# An antibody Fv against a HEAT repeat protein

The target is a HEAT repeat domain-containing protein from Bacteroidota, possibly a single domain of it: MKEQLDAIKKLLFDSCRATADYAVDLLLKKPELLAGFETLAFSDNYPFDMRSSNVIEKADEIKHGFAADMIPRIVQHLTLFKSDGPRRQFLRMLARYVHEIDEDYTGILYDACFEFACDPAQPVAVRHNALLVIGKLCVRYPDLKNEIYSALELRSNDEHGPFGAWLKAFLVADHGNVAKK

The starting Fv is: VH: DVQLQESGPSLVKPSQTLSLTCSVTGDSITNQSWSWIRKFPGNRLEYMGYVTSRGRTKYNPSLKSRISITRDTSKNQYYLDLNSVTTEDTATYYCANKRGSYWGQGTLVTVSA VL: DIVLTQSPATLSVTPGNSVSLSCRASQSVEFYLHWYQQKSHESPRLLIKYVDFLLSGIPSRFRGRGRGTRFRLSINSVETEDFGMYFCQQRFGFPYTFGGGTKLEIK

Co-folded model of the target and the binder:
């Protein structure tokens, strides 16, 4: 394990796209490396936590389902990551799995995403990805949609600028035509 | 190496409770979610329900309150109880992890007077 | 419940030829569509998850395609071990449901 982690850190020597793409290709060819990438992504060891989570998310995007077994651990750790990188990347990944996440985790996921979406101190990318997950949760649990959207609207009533406009569009786009049915 | 094995009676009388056991080896049942699936004569598959890592259950509404999935973590086993069976419950019953990557061999249960 | 309709019900093929099996959903299941193989006297075997992700050990002659409501499983150059039943399954909404199956048999 320690030798594998050191090798992965050497592989992830910068944040360039070419470095990430090479690591993604290697991970897809050698799936056994996923455990090492996961360990670094959860380590709070910047920049390797960010770089590893990016590689995992990209591998899963290319080969859908690749990292699905990580979902319970990711959901339980969302609020504990000290860097924004893992949070941003794993929220993007989680949006692809909302329809099958076990009931053990859907409440935890909702609570984390609601707080991220409504926290102006979070980077816009984290807030955006949190809202995407909430939108998927509303599709899965349609009887909760109006309550969730009202809570978002109330909690975010002071939002201005580009994010505030985007949030307003998000709320309207999901409900403009569907809410009347 | 996760392995699942179904056990229980092969014949059950109508109106009785069908009870099956799935024995899991190679991993703790608290580490993932576990399901029951049945295959009727004529090759129709039905997803009956599952139990999660923390013991929550989800049941196919077609089975209403007849189904119960429970587990015993000390024995690393989980169970199916299907109440008030009829001949229409005759099927091969499988245990599987929820993701569907590991399956037991299946056990045929016939409901007949 | 989301209904999955598989066609054809039976597909007869000579080994070496290629086939394509169809699965249609009554509503969009996005990419939450999986494929199982079941040979005589065996349990179902997960071949493909999420439309096109082949599980470890599944030959590359298997390929999945589709999105939304229409999905296909292709087998290039069918081999004798490929004969059996094929089921699609959706996991977009509970209860998860299976198609009625396609029997792949020797011509």
């Amino acid at each position: 394990m320690k030798e594998q982690l050191d090798a992965i850190k050497k592989l992830l020597f910068d944040s360039c796209r070419a470095t990430a793409d090479y690591a993604v290709d290697l991970l897809l060819k050698k799936p056994e490396l996923l455990a090492g990438f996961e360990t670094l992504a959860f380590s709070d060891n910047y920049p390797f936590d960010m770089r590893s989570s990016n590689v995992i998310e990209k591998a899963d995007e290319i080969k859908h389902g690749f990292a699905a077994d990580m979902i319970p651990r990711i959901v339980q750790h969302l609020t504990l990551f000290k860097s924004d990188g893992p949070r941003r990347q794993f929220l993007r990944m989680l949006a692809r799995y909302v329809h099958e996440i076990d009931e053990d985790y859907t409440g935890i996921l909702y609570d984390a995403c609601f707080e991220f979406a409504c926290d102006p101190a979070q980077p816009v990318a984290v807030r955006h990805n949190a809202l995407l997950v909430i939108g998927k949760l509303c599709v899965r649990y349609p009887d909760l949609k109006n309550e969730i959207y009202s809570a978002l609207e109330l909690r975010s009533n002071d939002e201005h600028g580009p994010f505030g406009a985007w949030l307003k569009a998000f709320l309207v786009a999901d409900h403009g035509n569907v809410a009347k049915k | 190496d996760v392995q699942l094995q179904e056990s229980g009676p092969s014949l059950v009388k109508p109106s009785q409770t069908l009870s099956l056991t799935c024995s899991v080896t190679g991993d703790s049942i608290t580490n993932q979610s576990w399901s029951w699936i049945r295959k009727f004569p004529g090759n129709r598959l039905e997803y009956m329900g599952y139990v999660t890592s923390r013991g929550r259950t989800k049941y196919n509404p077609s089975l209403k309150s007849r189904i119960s999935i429970t587990r015993d973590t000390s024995k690393n086993q989980y169970y199916l109880d299907l109440n008030s069976v009829t001949t229409e419950d005759t099927a091969t019953y499988y245990c599987a992890n929820k993701r569907g990557s590991y399956w037991g061999q299946g056990t045929l249960v016939t409901v007949s007077a | 419940d989301i209904v999955l309709t598989q066609s054809p019900a039976t597909l007869s093929v000579t080994p070496g030829n290629s086939v394509s099996l169809s699965c249609r959903a009554s509503q969009s299941v996005e990419f939450y569509l999986h494929w199982y193989q079941q040979k005589s006297h065996e349990s179902p075997r997960l071949l493909i998850k999420y439309v096109d992700f082949l599980l470890s050990g599944i030959p590359s002659r298997f390929r999945g395609r589709g999105r939304g409501t229409r999905f296909r499983l292709s087998i290039n150059s069918v081999e004798t071990e490929d004969f059996g039943m094929y089921f699609c399954q959706q996991r977009f909404g509970f209860p998860y449901t299976f198609g009625g199956g396609t029997k792949l048999e020797i011509k």

The site includes loop residues K63–G65, H99, E100 and the acidic stretch D102–D104, along with helical residues such as D69, R96 and Y97. The heavy chain mainly faces the acids, and the light chain lies around H64 and H99. Antibody residues carry H: or L:, target residues have no prefix, and numbering is sequential along each chain.

All structures and outcomes here come from computation, not measurement. Each variant is compared with the template, the best design so far.

## CDR-H2 and the K63–F66 patch

Problem: What does H:Y50F + L:F53L do to the starting design?

Solution: Predicted binding is greatly reduced. In the template, H:Y50 packs against E103 and hydrogen-bonds to it, while L:F53 rests on K63 and F66. Phenylalanine lacks the hydroxyl for that bond, and leucine offers less flat surface. Either might matter, but the variant has no reliable pose to inspect.

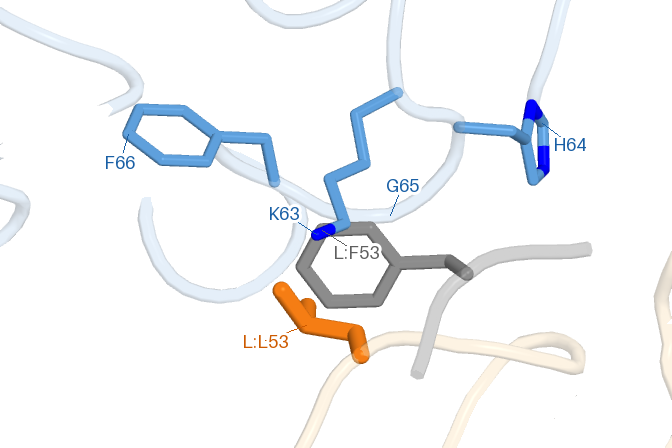
L:F53L is shown by K63 and F66, with the old side chain gray, the new one orange and target residues blue. Only one of the repeated predictions is pictured each time, with dashes for its possible hydrogen bonds; a bond that most other predictions lack is treated as absent in the text.

Problem: How does H:S33T + L:F53N + L:F92Y fare?

Solution: The calculation favors it, and it becomes the template. H:T33 in CDR-H1 keeps the hydrogen bond to D102. L:N53 stays against K63 and trades F66 packing for a hydrogen bond to the H64 backbone, so a polar amide seems to suit this loop. L:Y92 in CDR-L3 still packs against H99 but loses a backbone hydrogen bond, and L:Y50 gains contact with A68.

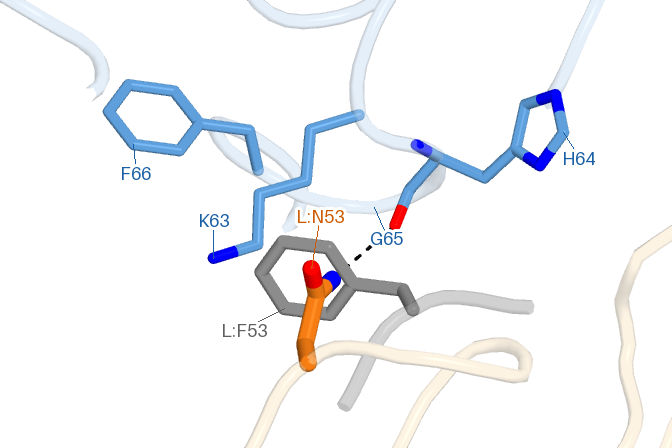
L:F53N appears beside K63, H64 and F66.

## Around E103 and R96

Problem: What follows from H:R56H + L:F31G + L:D52S?

Solution: The set is predicted to be very harmful. In the template, H:R56 lies against E103 and bonds to its backbone, L:F31 in CDR-L1 covers H64 and R96, and L:D52 grazes K63 and H64. Shrinking all three may remove too much support, though no dependable pose is available to check.

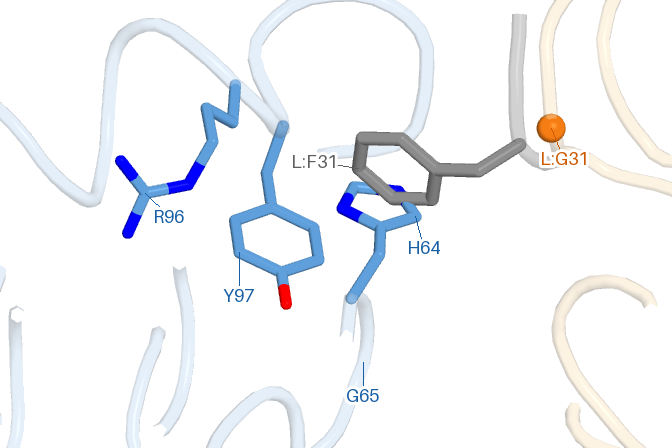
L:F31G is drawn with H64 and R96.

Problem: What about H:R56H + H:R99K?

Solution: Predicted affinity is higher, and both edits are kept. H:H56 still packs against E103, exchanging the bond to its backbone for one to D104. In CDR-H3, H:K99 preserves the salt bridge with D69. Histidine is thus acceptable at H:56 in this setting.

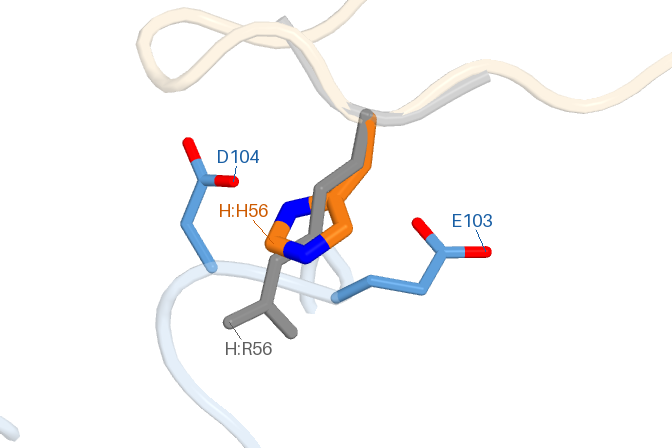
H:R56H sits beside E103 and D104.

Problem: What is the effect of H:K58R + L:Y32S?

Solution: The pair is computed to be favorable and enters the template. H:R58 retains the salt bridge with E103 and remains near the like-charged R140. L:S32 gives up tyrosine's H99 packing and hydrogen bond to the R96 backbone, only brushing H99 and E100. The contacts do not explain the gain.

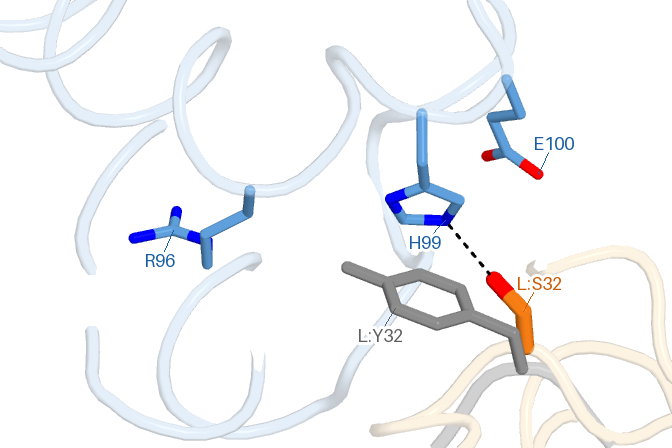
L:Y32S is shown with R96, H99 and E100.

## The acidic stretch and the H64 loop

Problem: How does the calculation treat H:Y50R + H:R54D?

Solution: It strongly disfavors the pair. The template's H:Y50 bonds to E103, while H:R54 packs against D104 and bonds to it through its own backbone. No trustworthy pose emerges. Aspartate could be repelled by D104, and arginine may not reproduce tyrosine's fit despite having a charge that suits E103.

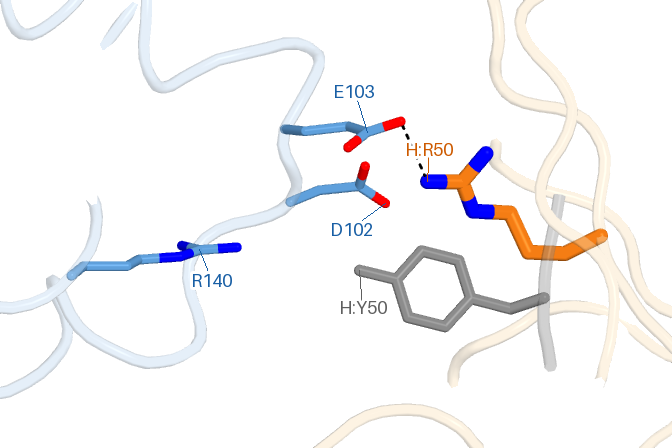
H:Y50R is drawn with D102, E103 and R140.

Problem: What happens with H:R54Y + L:S28D + L:N53P?

Solution: Predicted affinity is much lower. H:R54 loses its positive charge beside D104, and proline lacks the amide with which L:N53 bonds to the H64 backbone and may also distort CDR-L2. L:S28 has no stable target contact to lose. Without a reliable pose, these explanations remain tentative.

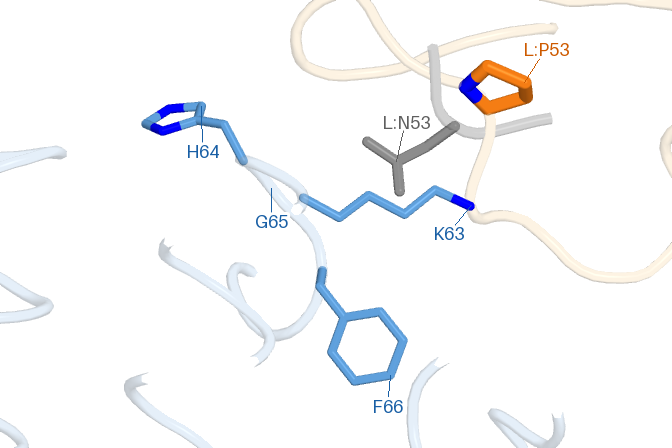
L:N53P appears with K63, H64 and F66.

## CDR-L1 and its neighbors

Problem: What does H:K99R + L:E30M + L:F31P bring?

Solution: Predicted binding is sharply reduced. H:R99 keeps the D69 salt bridge, and L:P31 packs against H64 as phenylalanine does. L:M30 also reaches H64, whereas glutamate only skims R96 and H99. No obvious contact loss accounts for this, though proline may strain the loop.

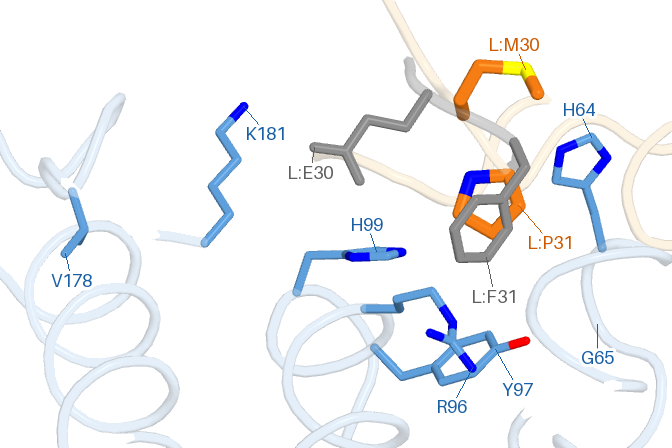
L:F31P and L:E30M are shown with H64, R96 and H99.

Problem: How does H:S53A + L:F31G + L:D52S compare?

Solution: These edits are predicted to be helpful and are carried forward. H:A53 keeps the hydrogen bond to D104, which uses its backbone and needs no hydroxyl. L:G31 largely withdraws from H64, and L:S52 grazes K63 as aspartate does. No new contact explains the gain. The template now holds all of the earlier, disfavored H:R56H + L:F31G + L:D52S, so their effect appears to depend on the surrounding sequence.

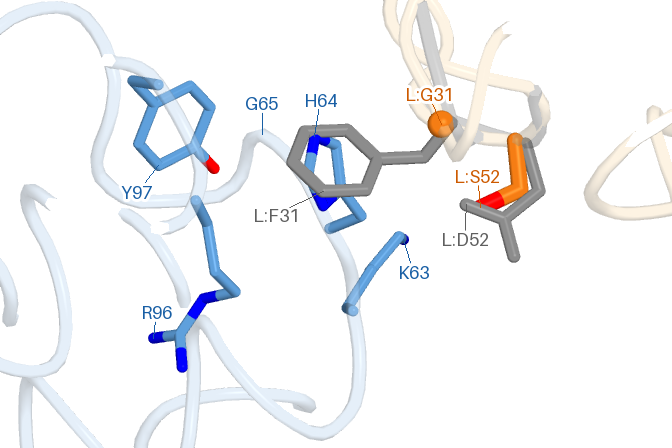
L:F31G and L:D52S are drawn with K63, H64 and R96.

## Side chains facing E100 to D104

Problem: What comes of H:Y50L + H:T52S + L:S52N?

Solution: The variant is computed to be highly unfavorable. H:L50 loses both tyrosine's hydrogen bond and its packing with E103. H:S52 retains the bond to D104, and L:N52 settles more closely against K63. The lost E103 contact is the likeliest cause.

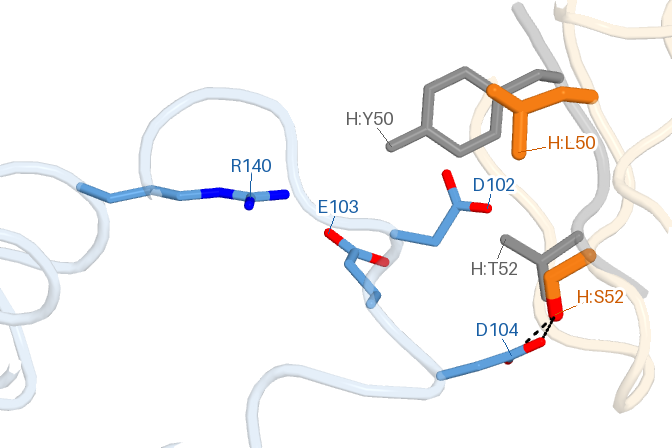
H:T52S and H:Y50L appear beside D102, E103 and D104.

Problem: What is the outcome of H:A53I + L:S32Y?

Solution: Predicted affinity is far lower. H:I53 keeps the backbone bond to D104, and H:T52 gains packing with D102. Unlike the loosely touching serine, L:Y32 packs against H64 and E100 and bonds to the R96 backbone. Added contacts do not explain a loss, but the extra bulk may fit poorly.

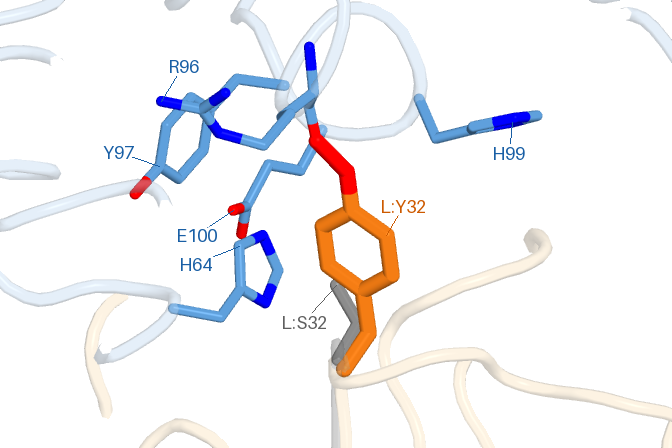
L:S32Y is shown with H64, R96 and E100.

Problem: How does H:R58K + L:Y50V fare?

Solution: It is predicted to be severely harmful. In this template, H:R58 is near R140 and no longer bridges to E103. L:Y50 spreads over H64, G65, A68, Y97 and E100, and hydrogen-bonds to E100. Valine has neither that reach nor a hydroxyl, making it the likelier cause, although no reliable pose confirms this.

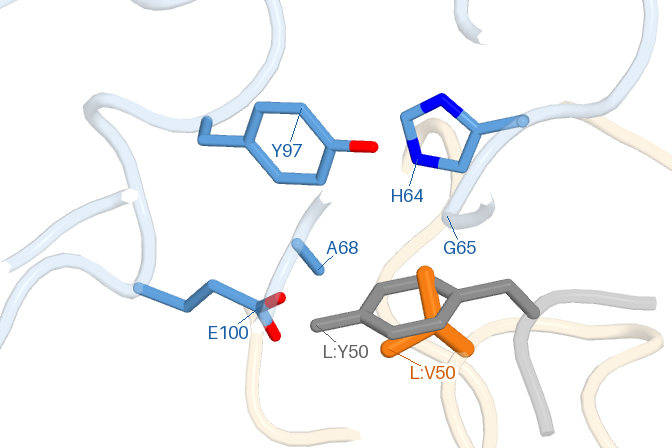
L:Y50V is drawn with H64, G65, A68, Y97 and E100.

## D69 and the CDR-H2 surface

Problem: What does H:R58K + H:K99N + L:G31R do?

Solution: Predicted binding is reduced. H:K58 restores a salt bridge with E103 while staying near R140, and L:R31 packs against H64, which glycine hardly reaches. Neutral H:N99, however, loses the D69 salt bridge and makes no lasting contact. That loss plausibly outweighs the additions.

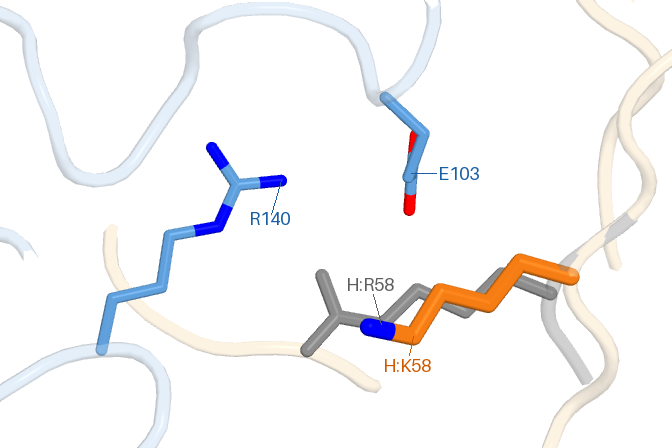
H:R58K appears with E103 and R140.

Problem: What results from H:Y50F + H:A53Y + H:H56F?

Solution: The calculation heavily disfavors it. H:F50 loses the hydrogen bond to E103 and scarcely touches that residue. H:F56 packs against D104 but loses histidine's bond to it and its contact with E103. H:Y53 keeps the backbone bond and adds packing with D104 and Y105. Nonpolar rings seem to be poor substitutes for hydrogen-bond donors beside these acids.

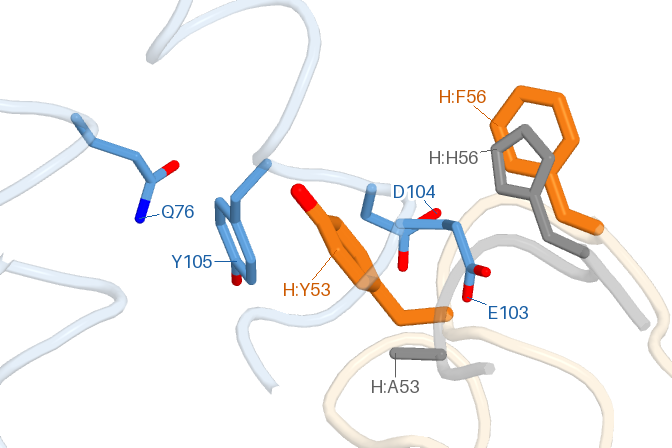
H:A53Y and H:H56F are shown with E103, D104 and Y105.

## What the target wants

The best design is the template formed by adding H:S53A + L:F31G + L:D52S. It has a confidently modelled interface and much higher predicted affinity than the start: VH: DVQLQESGPSLVKPSQTLSLTCSVTGDSITNQTWSWIRKFPGNRLEYMGYVTARGHTRYNPSLKSRISITRDTSKNQYYLDLNSVTTEDTATYYCANKKGSYWGQGTLVTVSA VL: DIVLTQSPATLSVTPGNSVSLSCRASQSVEGSLHWYQQKSHESPRLLIKYVSNLLSGIPSRFRGRGRGTRFRLSINSVETEDFGMYFCQQRYGFPYTFGGGTKLEIK

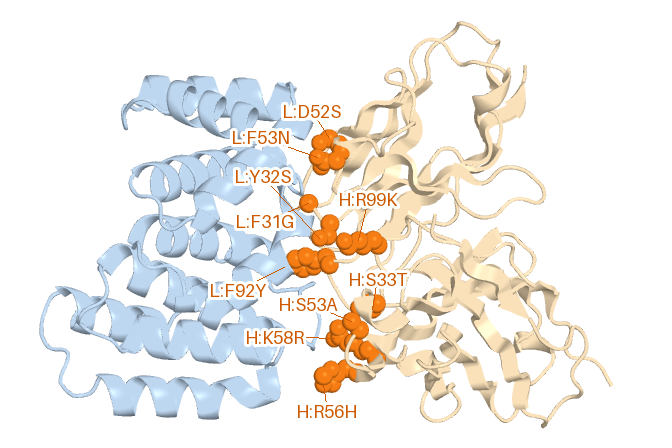
The final complex shows the target in pale blue, the binder in pale orange and side chains that differ from the start as orange spheres.

No edit is tested alone, so preferences at single positions are inferences.

Along the acidic stretch, the predictions favor hydrogen-bond donors and positive charge. H:T33 and H:K98 meet D102, H:Y50 bonds to E103, and H:T52, H:H56 and the backbones of H:A53 and H:R54 bond to D104. D69 appears to want a cation at H:99, and it also pairs with framework residue L:K49.

On the light chain, the predictions favor the broad ring and hydroxyl of L:Y50, a polar L:N53 beside the H64 backbone, and an aromatic L:92 against H99. Small residues suit L:31, L:32 and H:53 in the final setting, where extra contacts do not bring better predicted binding.

The predictions argue against replacing H:Y50, L:Y50 or H:R54, neutralizing H:99, adding bulk at H:53, or placing proline at L:31 or L:53. Every variant making one of those changes is disfavored.